Target, a bacterial acylphosphatase: MNDIQAEIIQVYGKVQGVFYRKSTLIEAKKLGLCGWVKNREDGSVQIFAEGSARQLEDLKRWCKKGPAQADVQELISESAPAQFYKSFEIEYSH

Starting binder, a nanobody: QVQLVESGGGLVQPGGSLRLSCAASGIDFRYDDVGWYRQAPGKQRELVARSEEPNSTFYADSVKGRFTISRDNDKSTVYLQMNSLKPEDTAVYYCNIYWINLPTLTLLESWGQGTQVTVSS

Predicted complex (target, then binder):
Amino acid sequence: MNDIQAEIIQVYGKVQGVFYRKSTLIEAKKLGLCGWVKNREDGSVQIFAEGSARQLEDLKRWCKKGPAQADVQELISESAPAQFYKSFEIEYSH
Amino acid sequence: QVQLVESGGGLVQPGGSLRLSCAASGIDFRYDDVGWYRQAPGKQRELVARSEEPNSTFYADSVKGRFTISRDNDKSTVYLQMNSLKPEDTAVYYCNIYWINLPTLTLLESWGQGTQVTVSS
């Protein structure tokens, strides 16, 4: 088992309805990360990502920009316990 | 091949209503983002409404409370109910679908040819 780190990332701003989740899925798969992304009721996007420290840093760098139609105002992240997901998926829980 | 066909446009008086339909073929519609955009002469195409599964919807501020997007996934059809229409709603309305091709990790989009909505007295 390779060294796996995990983070919860909260993204605030104009981030829903702009394809943020689908774009995150694409970026996370390109980076080799596993986890999930979902919309929250407060209008933010929440991401759980796990992989190497480098992969997580690269994802967060991308998340600060997001897709072209997004306007990211704030990104907050914190460490989380690894869950060992085997893929990266969009979560559709409300 | 993905094809989108819009219908339901036309000429209507201010305060009136129209219901647009967009029928999709060549794609499994259920988990894709579908929506309506519009483009008035001399303006950029803008988002009007989008439906993201399972029940997330998003509206431009200018149409909130007046327009309602809905979908029938079994018929691969998305609708736009437009109420309380105003002259500034005059535009060509385009149906749009965004979907991910997982083997290539590509976000792809398909558009219809558009349907004209004209709101004038």
């Amino acid at each position: 088992m390779n060294d796996i780190q995990a983070e919860i990332i909260q993204v605030y701003g104009k981030v829903q309805g702009v394809f943020y989740r689908k774009s995150t899925l694409i970026e996370a798969k390109k980076l080799g990360l596993c986890g999930w992304v979902k919309n929250r009721e407060d209008g933010s996007v929440q991401i759980f990502a796990e992989g190497s420290a480098r992969q997580l840093e690269d994802l967060k760098r991308w998340c600060k920009k997001g897709p072209a139609q997004a306007d990211v105002q704030e990104l907050i992240s914190e460490s989380a316990p690894a869950q060992f997901y085997k893929s990266f998926e969009i979560e559709y829980s409300h | 091949q993905v094809q989108l066909v819009e219908s339901g446009g036309g000429l209507v008086q201010p305060g009136g209503s129209l219901r647009l339909s967009c029928a999709a073929s060549g794609i499994d519609f259920r988990y894709d983002d579908v929506g309506w955009y519009r483009q008035a002469p001399g303006k950029q195409r803008e988002l009007v409404a989008r439906s993201e599964e399972p029940n997330s919807t998003f509206y431009a501020d200018s149409v909130k409370g007046r327009f309602t997007i809905s979908r029938d996934n079994d018929k691969s059809t998305v609708y736009l109910q437009m109420n309380s229409l105003k002259p500034e709603d005059t535009a060509v309305y385009y149906c749009n679908i965004y979907w991910i091709n997982l083997p290539t990790l590509t976000l792809l989009e398909s558009w219809g040819q558009g349907t004209q909505v004209t709101v004038s007295s």

The site comprised the target's helical residues Arg21, Lys22, Leu25, Ile26, Lys29 and Lys30, strand residue Asn39, and loop residues Gln16, Gly17, Phe19, Glu89, Ile90 and Tyr92. The nanobody faced it with three binding loops, CDR1, CDR2 and CDR3. Numbering is sequential along each chain and follows no antibody scheme.

All structures and outcomes were computed, with nothing measured in the laboratory. Each trial altered the binder and was compared with the baseline, the best design up to that point.

## Trial 1: position 33

Serine in place of Asp33, in CDR1, was predicted to be detrimental to binding. The aspartate had rested against the target's Phe19 and Lys22, whereas the variant could not be placed reliably. Losing a negative charge beside a lysine may have been the cost.

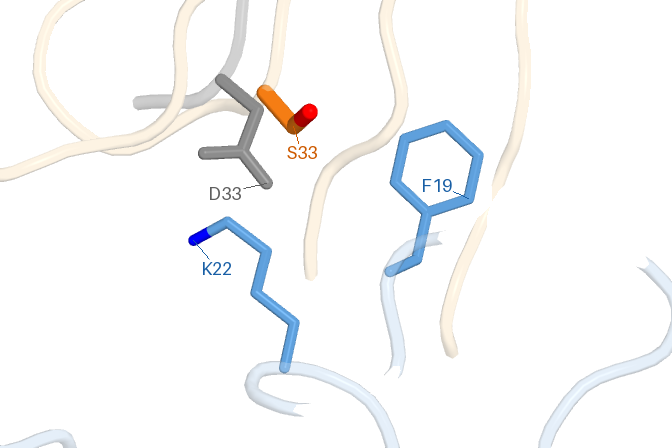
Serine in place of Asp33 near the target's Phe19 and Lys22, with the old side chain gray, the new one orange and target residues blue. Only one of the repeated predictions is pictured each time, with dashes for its possible hydrogen bonds; a bond that most other predictions lack is treated as absent in the text.

## Trial 2: position 98

Lysine in place of Tyr98, in CDR3, had essentially no predicted effect. Both residues lay against the target's Phe19, suggesting that lysine's hydrocarbon stem could stand in for the ring. Tyrosine was retained.

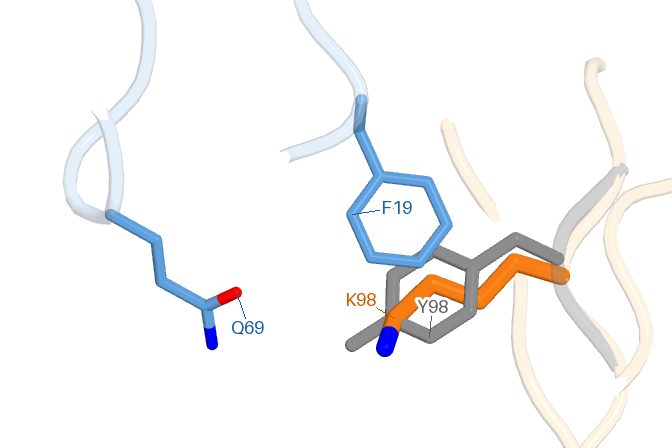
Lysine in place of Tyr98, with the target's Phe19 and Gln69.

## Trial 3: position 55

For glutamine in place of Asn55, in CDR2, the prediction was little change. Neither amide touched the target consistently, and the baseline stood.

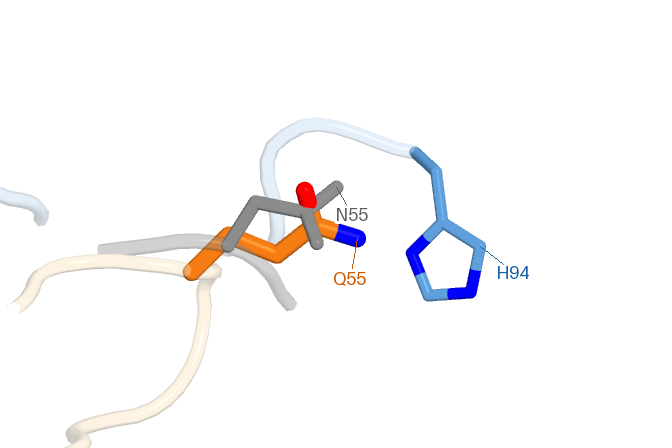
Glutamine in place of Asn55, with the target's His94.

## Trial 4: position 55

Once serine was introduced in place of Asn55, modelled binding remained about the same. The shorter side chain also found no lasting partner, and it was not kept.

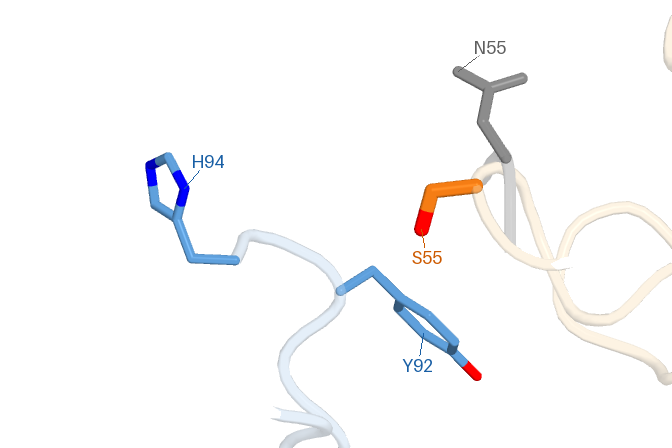
Serine in place of Asn55, with the target's Tyr92 and His94.

## Trial 5: positions 31, 56 and 58

Phenylalanine in place of Tyr31 (CDR1), with threonine in place of Ser56 and tyrosine in place of Phe58 (CDR2), was computed to be neutral. Tyr31 had hydrogen-bonded through its backbone to the target's Lys22, Ser56 had grazed its Asn39, and Phe58 had covered its Gln16 and Gly17. The variant's pose was too uncertain to interpret, and the baseline stood.

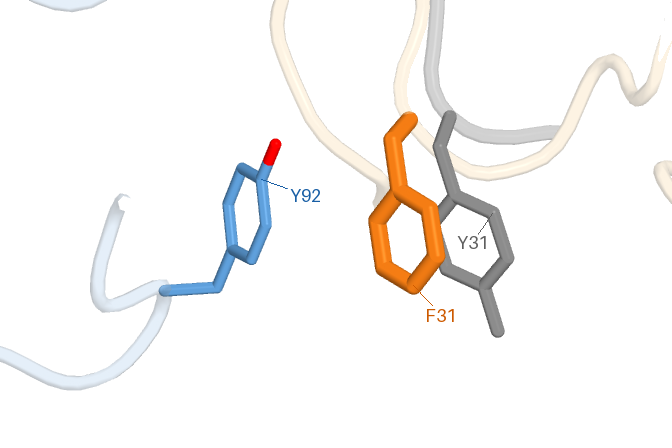
Phenylalanine in place of Tyr31, with the target's Tyr92.

## Trial 6: positions 53, 54 and 105

Isoleucine in place of Glu53 and serine in place of Pro54 (CDR2), with aspartate in place of Leu105 (CDR3), were predicted to be detrimental together. Glu53 had met the target's Tyr92 and Leu105 its Lys29 and Lys30, while Pro54 had no regular partner. No dependable pose emerged, and no single replacement could be blamed.

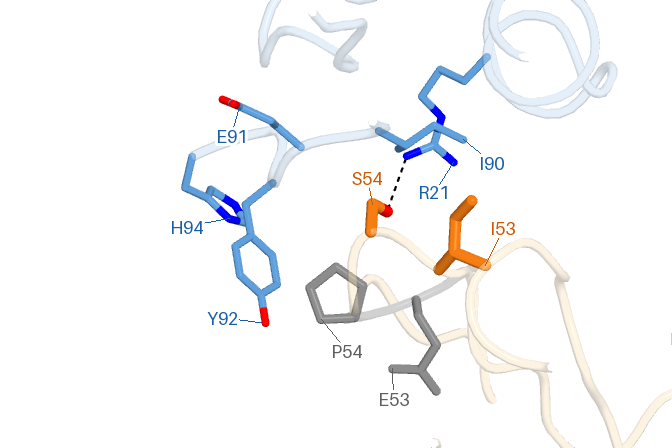
Isoleucine in place of Glu53 and serine in place of Pro54, with target residues including Arg21 and Tyr92.

## Trial 7: positions 33, 50 and 106

Glutamate in place of Asp33, lysine in place of Arg50 (CDR2) and asparagine in place of Thr106 (CDR3) had an unfavorable predicted effect. Arg50 had hydrogen-bonded to the backbone of the target's Gly17 and lain against its Phe19; Thr106 had only brushed its Ile26. Lysine may not have reproduced arginine's contacts, but an unresolved pose left this open.

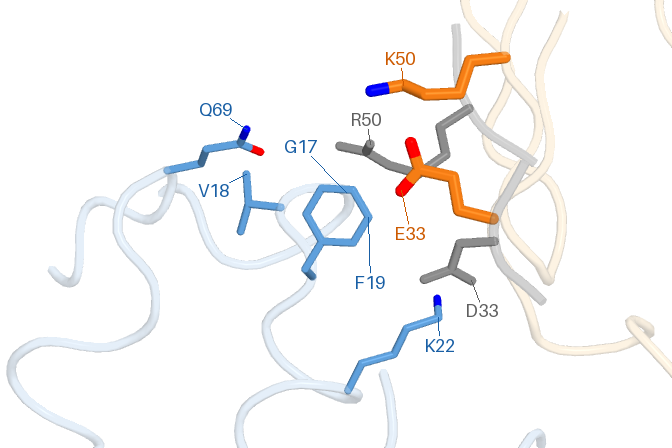
Glutamate in place of Asp33 and lysine in place of Arg50, with target residues including Gly17, Phe19 and Lys22.

## Trial 8: positions 31, 54 and 100

For phenylalanine in place of Tyr31, leucine in place of Pro54 and aspartate in place of Ile100 (CDR3), the prediction was a loss. Ile100 had nestled against the target's Lys22 and Ile26. Burying a charge there could have been costly, although it was not tested alone and the pose was uncertain.

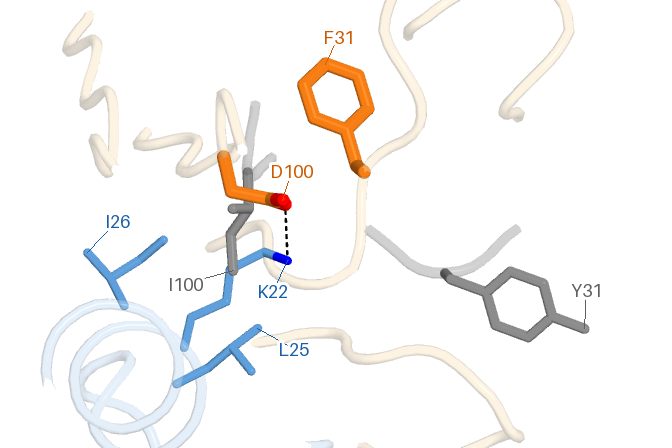
Aspartate in place of Ile100 and phenylalanine in place of Tyr31, with the target's Lys22, Leu25 and Ile26.

## Trial 9: positions 33, 56 and 100

With glutamate in place of Asp33, asparagine in place of Ser56 and leucine in place of Ile100, modelled binding held steady. Glu33 touched the target's Phe19 but lost its Lys22, and Asn56 skimmed its Gln16. Leu100 kept the isoleucine's contacts and added the target's Leu25. These conservative replacements appeared tolerable but were not adopted.

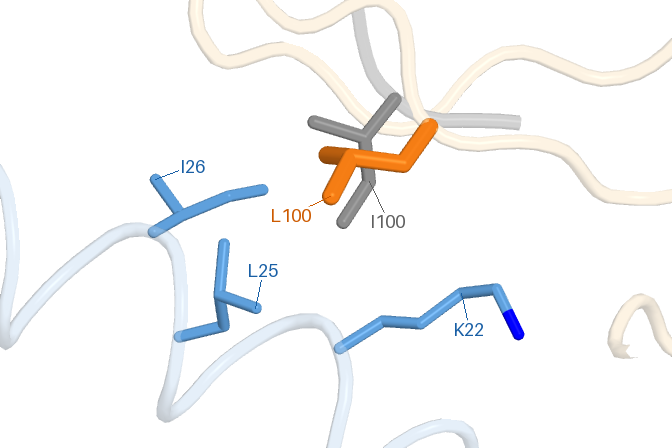
Leucine in place of Ile100, with the target's Lys22, Leu25 and Ile26.

## Trial 10: positions 56, 98 and 100

Asparagine in place of Ser56, phenylalanine in place of Tyr98 and methionine in place of Ile100 were computed to destabilize binding. Both CDR3 positions stayed hydrophobic, so that property alone seemed insufficient. Without a trustworthy pose, the cause remained unknown.

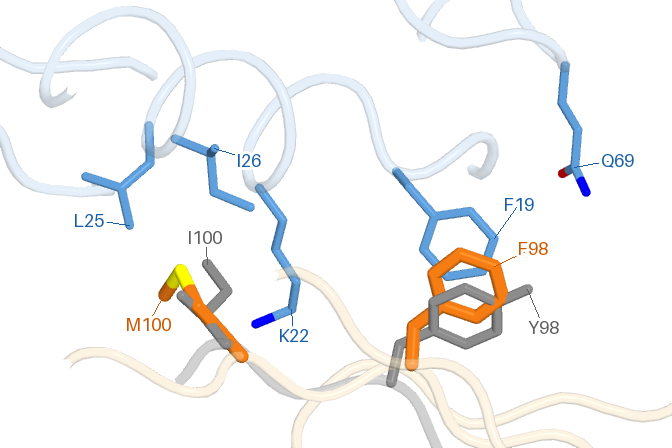
Methionine in place of Ile100 and phenylalanine in place of Tyr98, with target residues including Phe19, Lys22 and Ile26.

## Trial 11: position 58

Tyrosine in place of Phe58 was predicted to be neutral. The ring still covered the target's Gln16 and Gly17, and a hydrogen bond formed to its Asn39. Such a bond may merely replace one to water. Phenylalanine stayed.

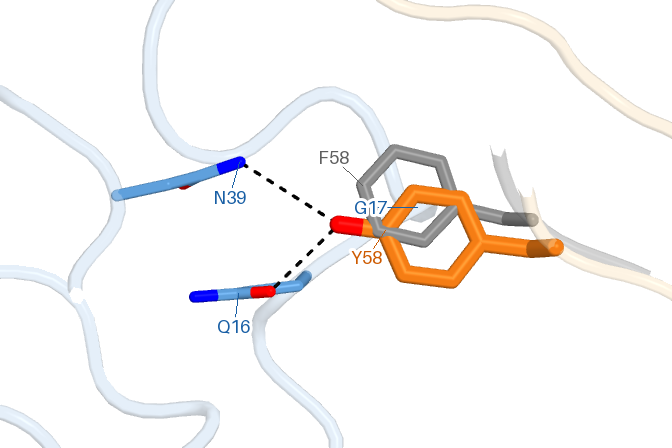
Tyrosine in place of Phe58, with the target's Gln16, Gly17 and Asn39.

## Trial 12: positions 33, 105 and 107

Glutamine in place of Asp33, tryptophan in place of Leu105 and glutamate in place of Leu107 (CDR3) had an unfavorable predicted effect. All three original residues had leaned on target lysines, Leu107 on Lys22. The variant had no reliable pose, and the effects of charge and bulk could not be separated.

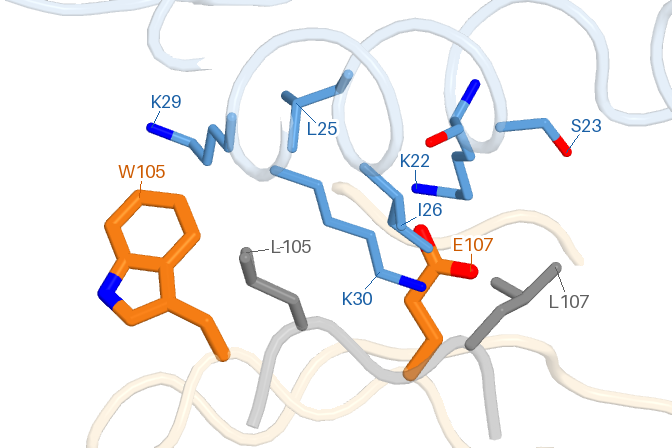
Tryptophan in place of Leu105 and glutamate in place of Leu107, laid onto the earlier design's pose, with target residues including Lys22, Lys29 and Lys30.

## Trial 13: positions 32, 54 and 106

For alanine in place of Asp32 (CDR1), aspartate in place of Pro54 and arginine in place of Thr106, the prediction was a large gain. Asp54 formed a salt bridge with the target's Arg21 and settled against its Tyr92, where proline had made no lasting contact. Positions 32 and 106 still only grazed the target's Lys22 and Ile26, respectively.

The interface also shifted. The binder's Tyr31 gained packing against the target's Leu25 and Ile90 and a hydrogen bond to its Glu89. The binder's Asp33 and Arg50 left the target's Phe19, and Arg50 lost its bond to Gly17. Asp54 was a plausible contributor, but the credit belonged to the trio, which was carried into the new baseline.

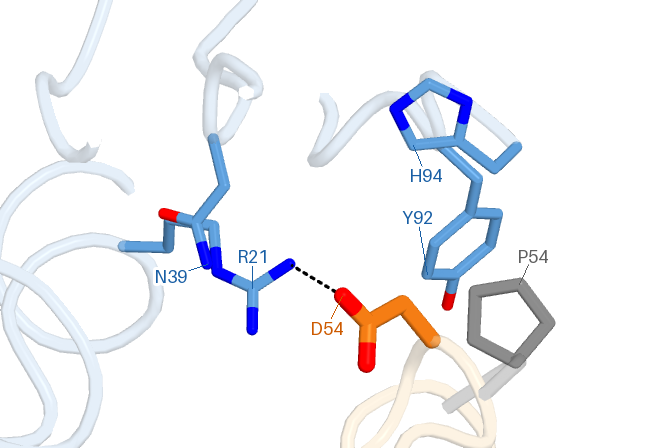
Aspartate in place of Pro54, with the target's Arg21, Asn39, Tyr92 and His94.

## Trial 14: position 31

Once phenylalanine alone was introduced in place of Tyr31, modelled binding weakened. The backbone bond to the target's Lys22 survived, but the contacts with its Leu25, Ile90 and Glu89 vanished, and the binder's Asp33 and Arg50 regained their earlier partners. The hydroxyl apparently anchored the ring in the shifted interface. That anchor had been absent from the baseline in trial 5, which may explain the neutral result there.

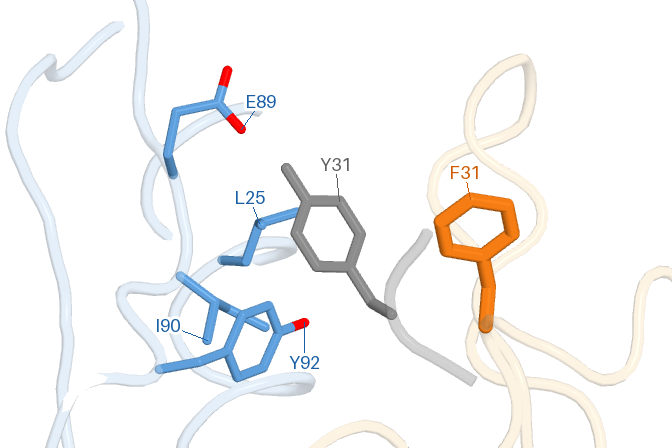
Phenylalanine in place of Tyr31, with the target's Leu25, Glu89, Ile90 and Tyr92.

## Trial 15: position 56

Arginine in place of Ser56 was computed to stabilize binding. The serine no longer had a consistent partner, whereas arginine hydrogen-bonded to the target's Gln16, probably because of its longer reach. Arg56 joined the baseline.

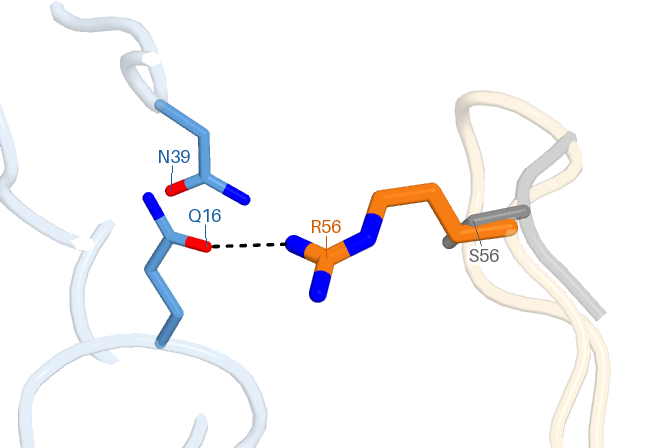
Arginine in place of Ser56, with the target's Gln16 and Asn39.

## Trial 16: position 102

Arginine in place of Leu102, in CDR3, was predicted to be strongly detrimental. The leucine had lain against the target's Lys29. Arginine touched the target's Leu25 and formed a salt bridge with its Glu89, but brought a positive charge near Lys29. The binder's Tyr31 also lost the target's Leu25, Glu89 and Ile90. Repulsion and displacement of the tyrosine apparently outweighed the new salt bridge.

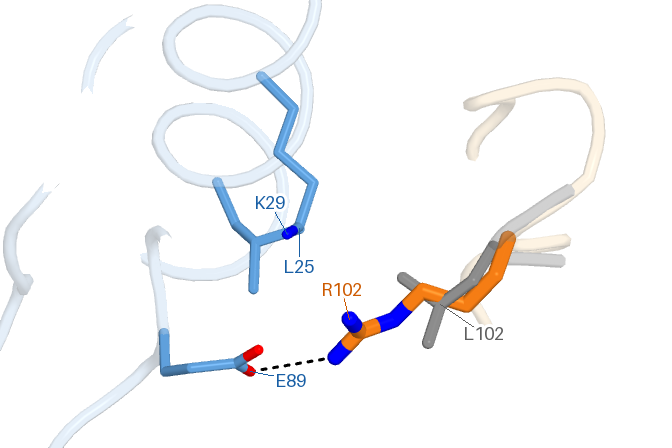
Arginine in place of Leu102, with the target's Leu25, Lys29 and Glu89.

## Trial 17: position 53

Aspartate in place of Glu53 had a favorable predicted effect. It preserved the salt bridges that glutamate now made with the target's Arg21 and Lys22, kept the packing on its Tyr92, and added a hydrogen bond to that tyrosine. The binder's Glu52 and Asp54 lost their bridges to Arg21, suggesting that one well-placed carboxylate mattered more than several. Asp53 joined the baseline.

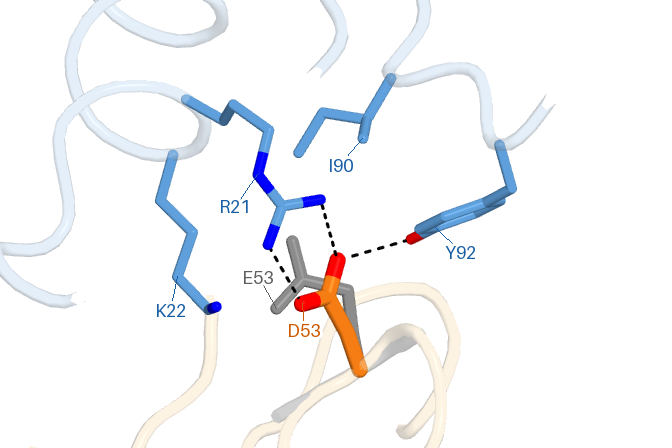
Aspartate in place of Glu53, with the target's Arg21, Lys22, Ile90 and Tyr92.

## Trial 18: position 105

For arginine in place of Leu105, the prediction was a large loss. Both residues lay against the target's Lys29 and Lys30, so the contacts alone did not explain it. A positive charge beside two lysines was a plausible cause.

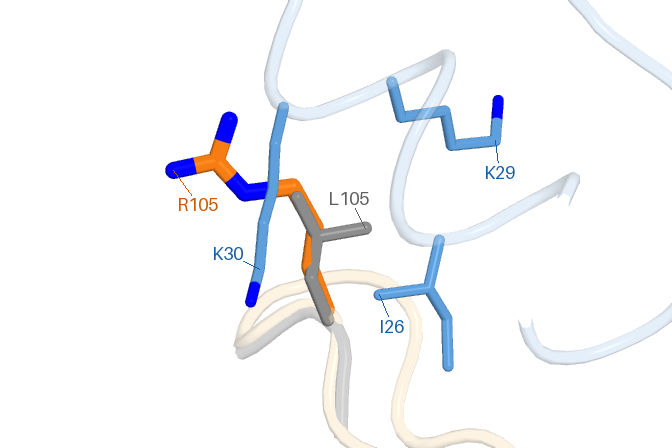
Arginine in place of Leu105, with the target's Ile26, Lys29 and Lys30.

## Trial 19: position 31

Once phenylalanine was introduced in place of Tyr31 in this later baseline, modelled binding weakened sharply. The residue kept its backbone bond and touched the target's Tyr92, but again lost its Leu25, Glu89 and Ile90. This supported an anchoring role for the hydroxyl.

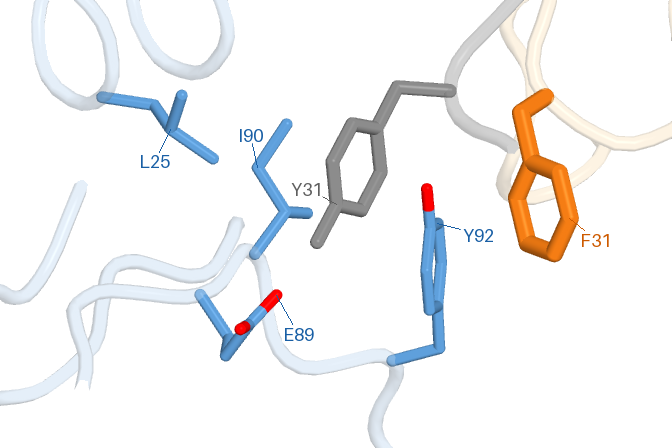
Phenylalanine in place of Tyr31, with the target's Leu25, Glu89, Ile90 and Tyr92.

## The resulting design

The best design came from trial 17 and carried Ala32, Asp53, Asp54, Arg56 and Arg106. It was predicted to bind far better than the starting nanobody, with a confidently modelled interface, although Arg56's bond was not among its final contacts.

Its sequence was: QVQLVESGGGLVQPGGSLRLSCAASGIDFRYADVGWYRQAPGKQRELVARSEDDNRTFYADSVKGRFTISRDNDKSTVYLQMNSLKPEDTAVYYCNIYWINLPTLRLLESWGQGTQVTVSS

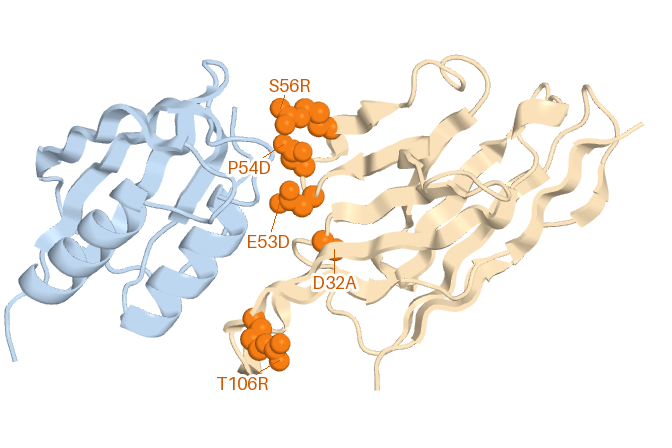
The final complex, with the target pale blue, the binder pale orange and side chains that differ from the start as orange spheres.

## What the target wanted

The predictions favored tyrosine at binder position 31, with its ring against the target's Leu25 and Ile90 and its hydroxyl available to Glu89. They also favored acidic binder residues facing the target's Arg21 and Lys22: Asp33 paired with Lys22, and Asp53 with both. The binder's Asp53 and Asp54 also met the target's Tyr92, and arginine was preferred to serine at position 56.

In CDR3, Ile100, Leu102, Leu105 and Leu107 supplied aliphatic packing along the target's Ile26 and the stems of its lysines, while Tyr98 and Leu107 covered its Phe19. The clearest things to avoid were arginine at binder position 102 or 105, loss of the Tyr31 hydroxyl and, in the starting design, serine at position 33.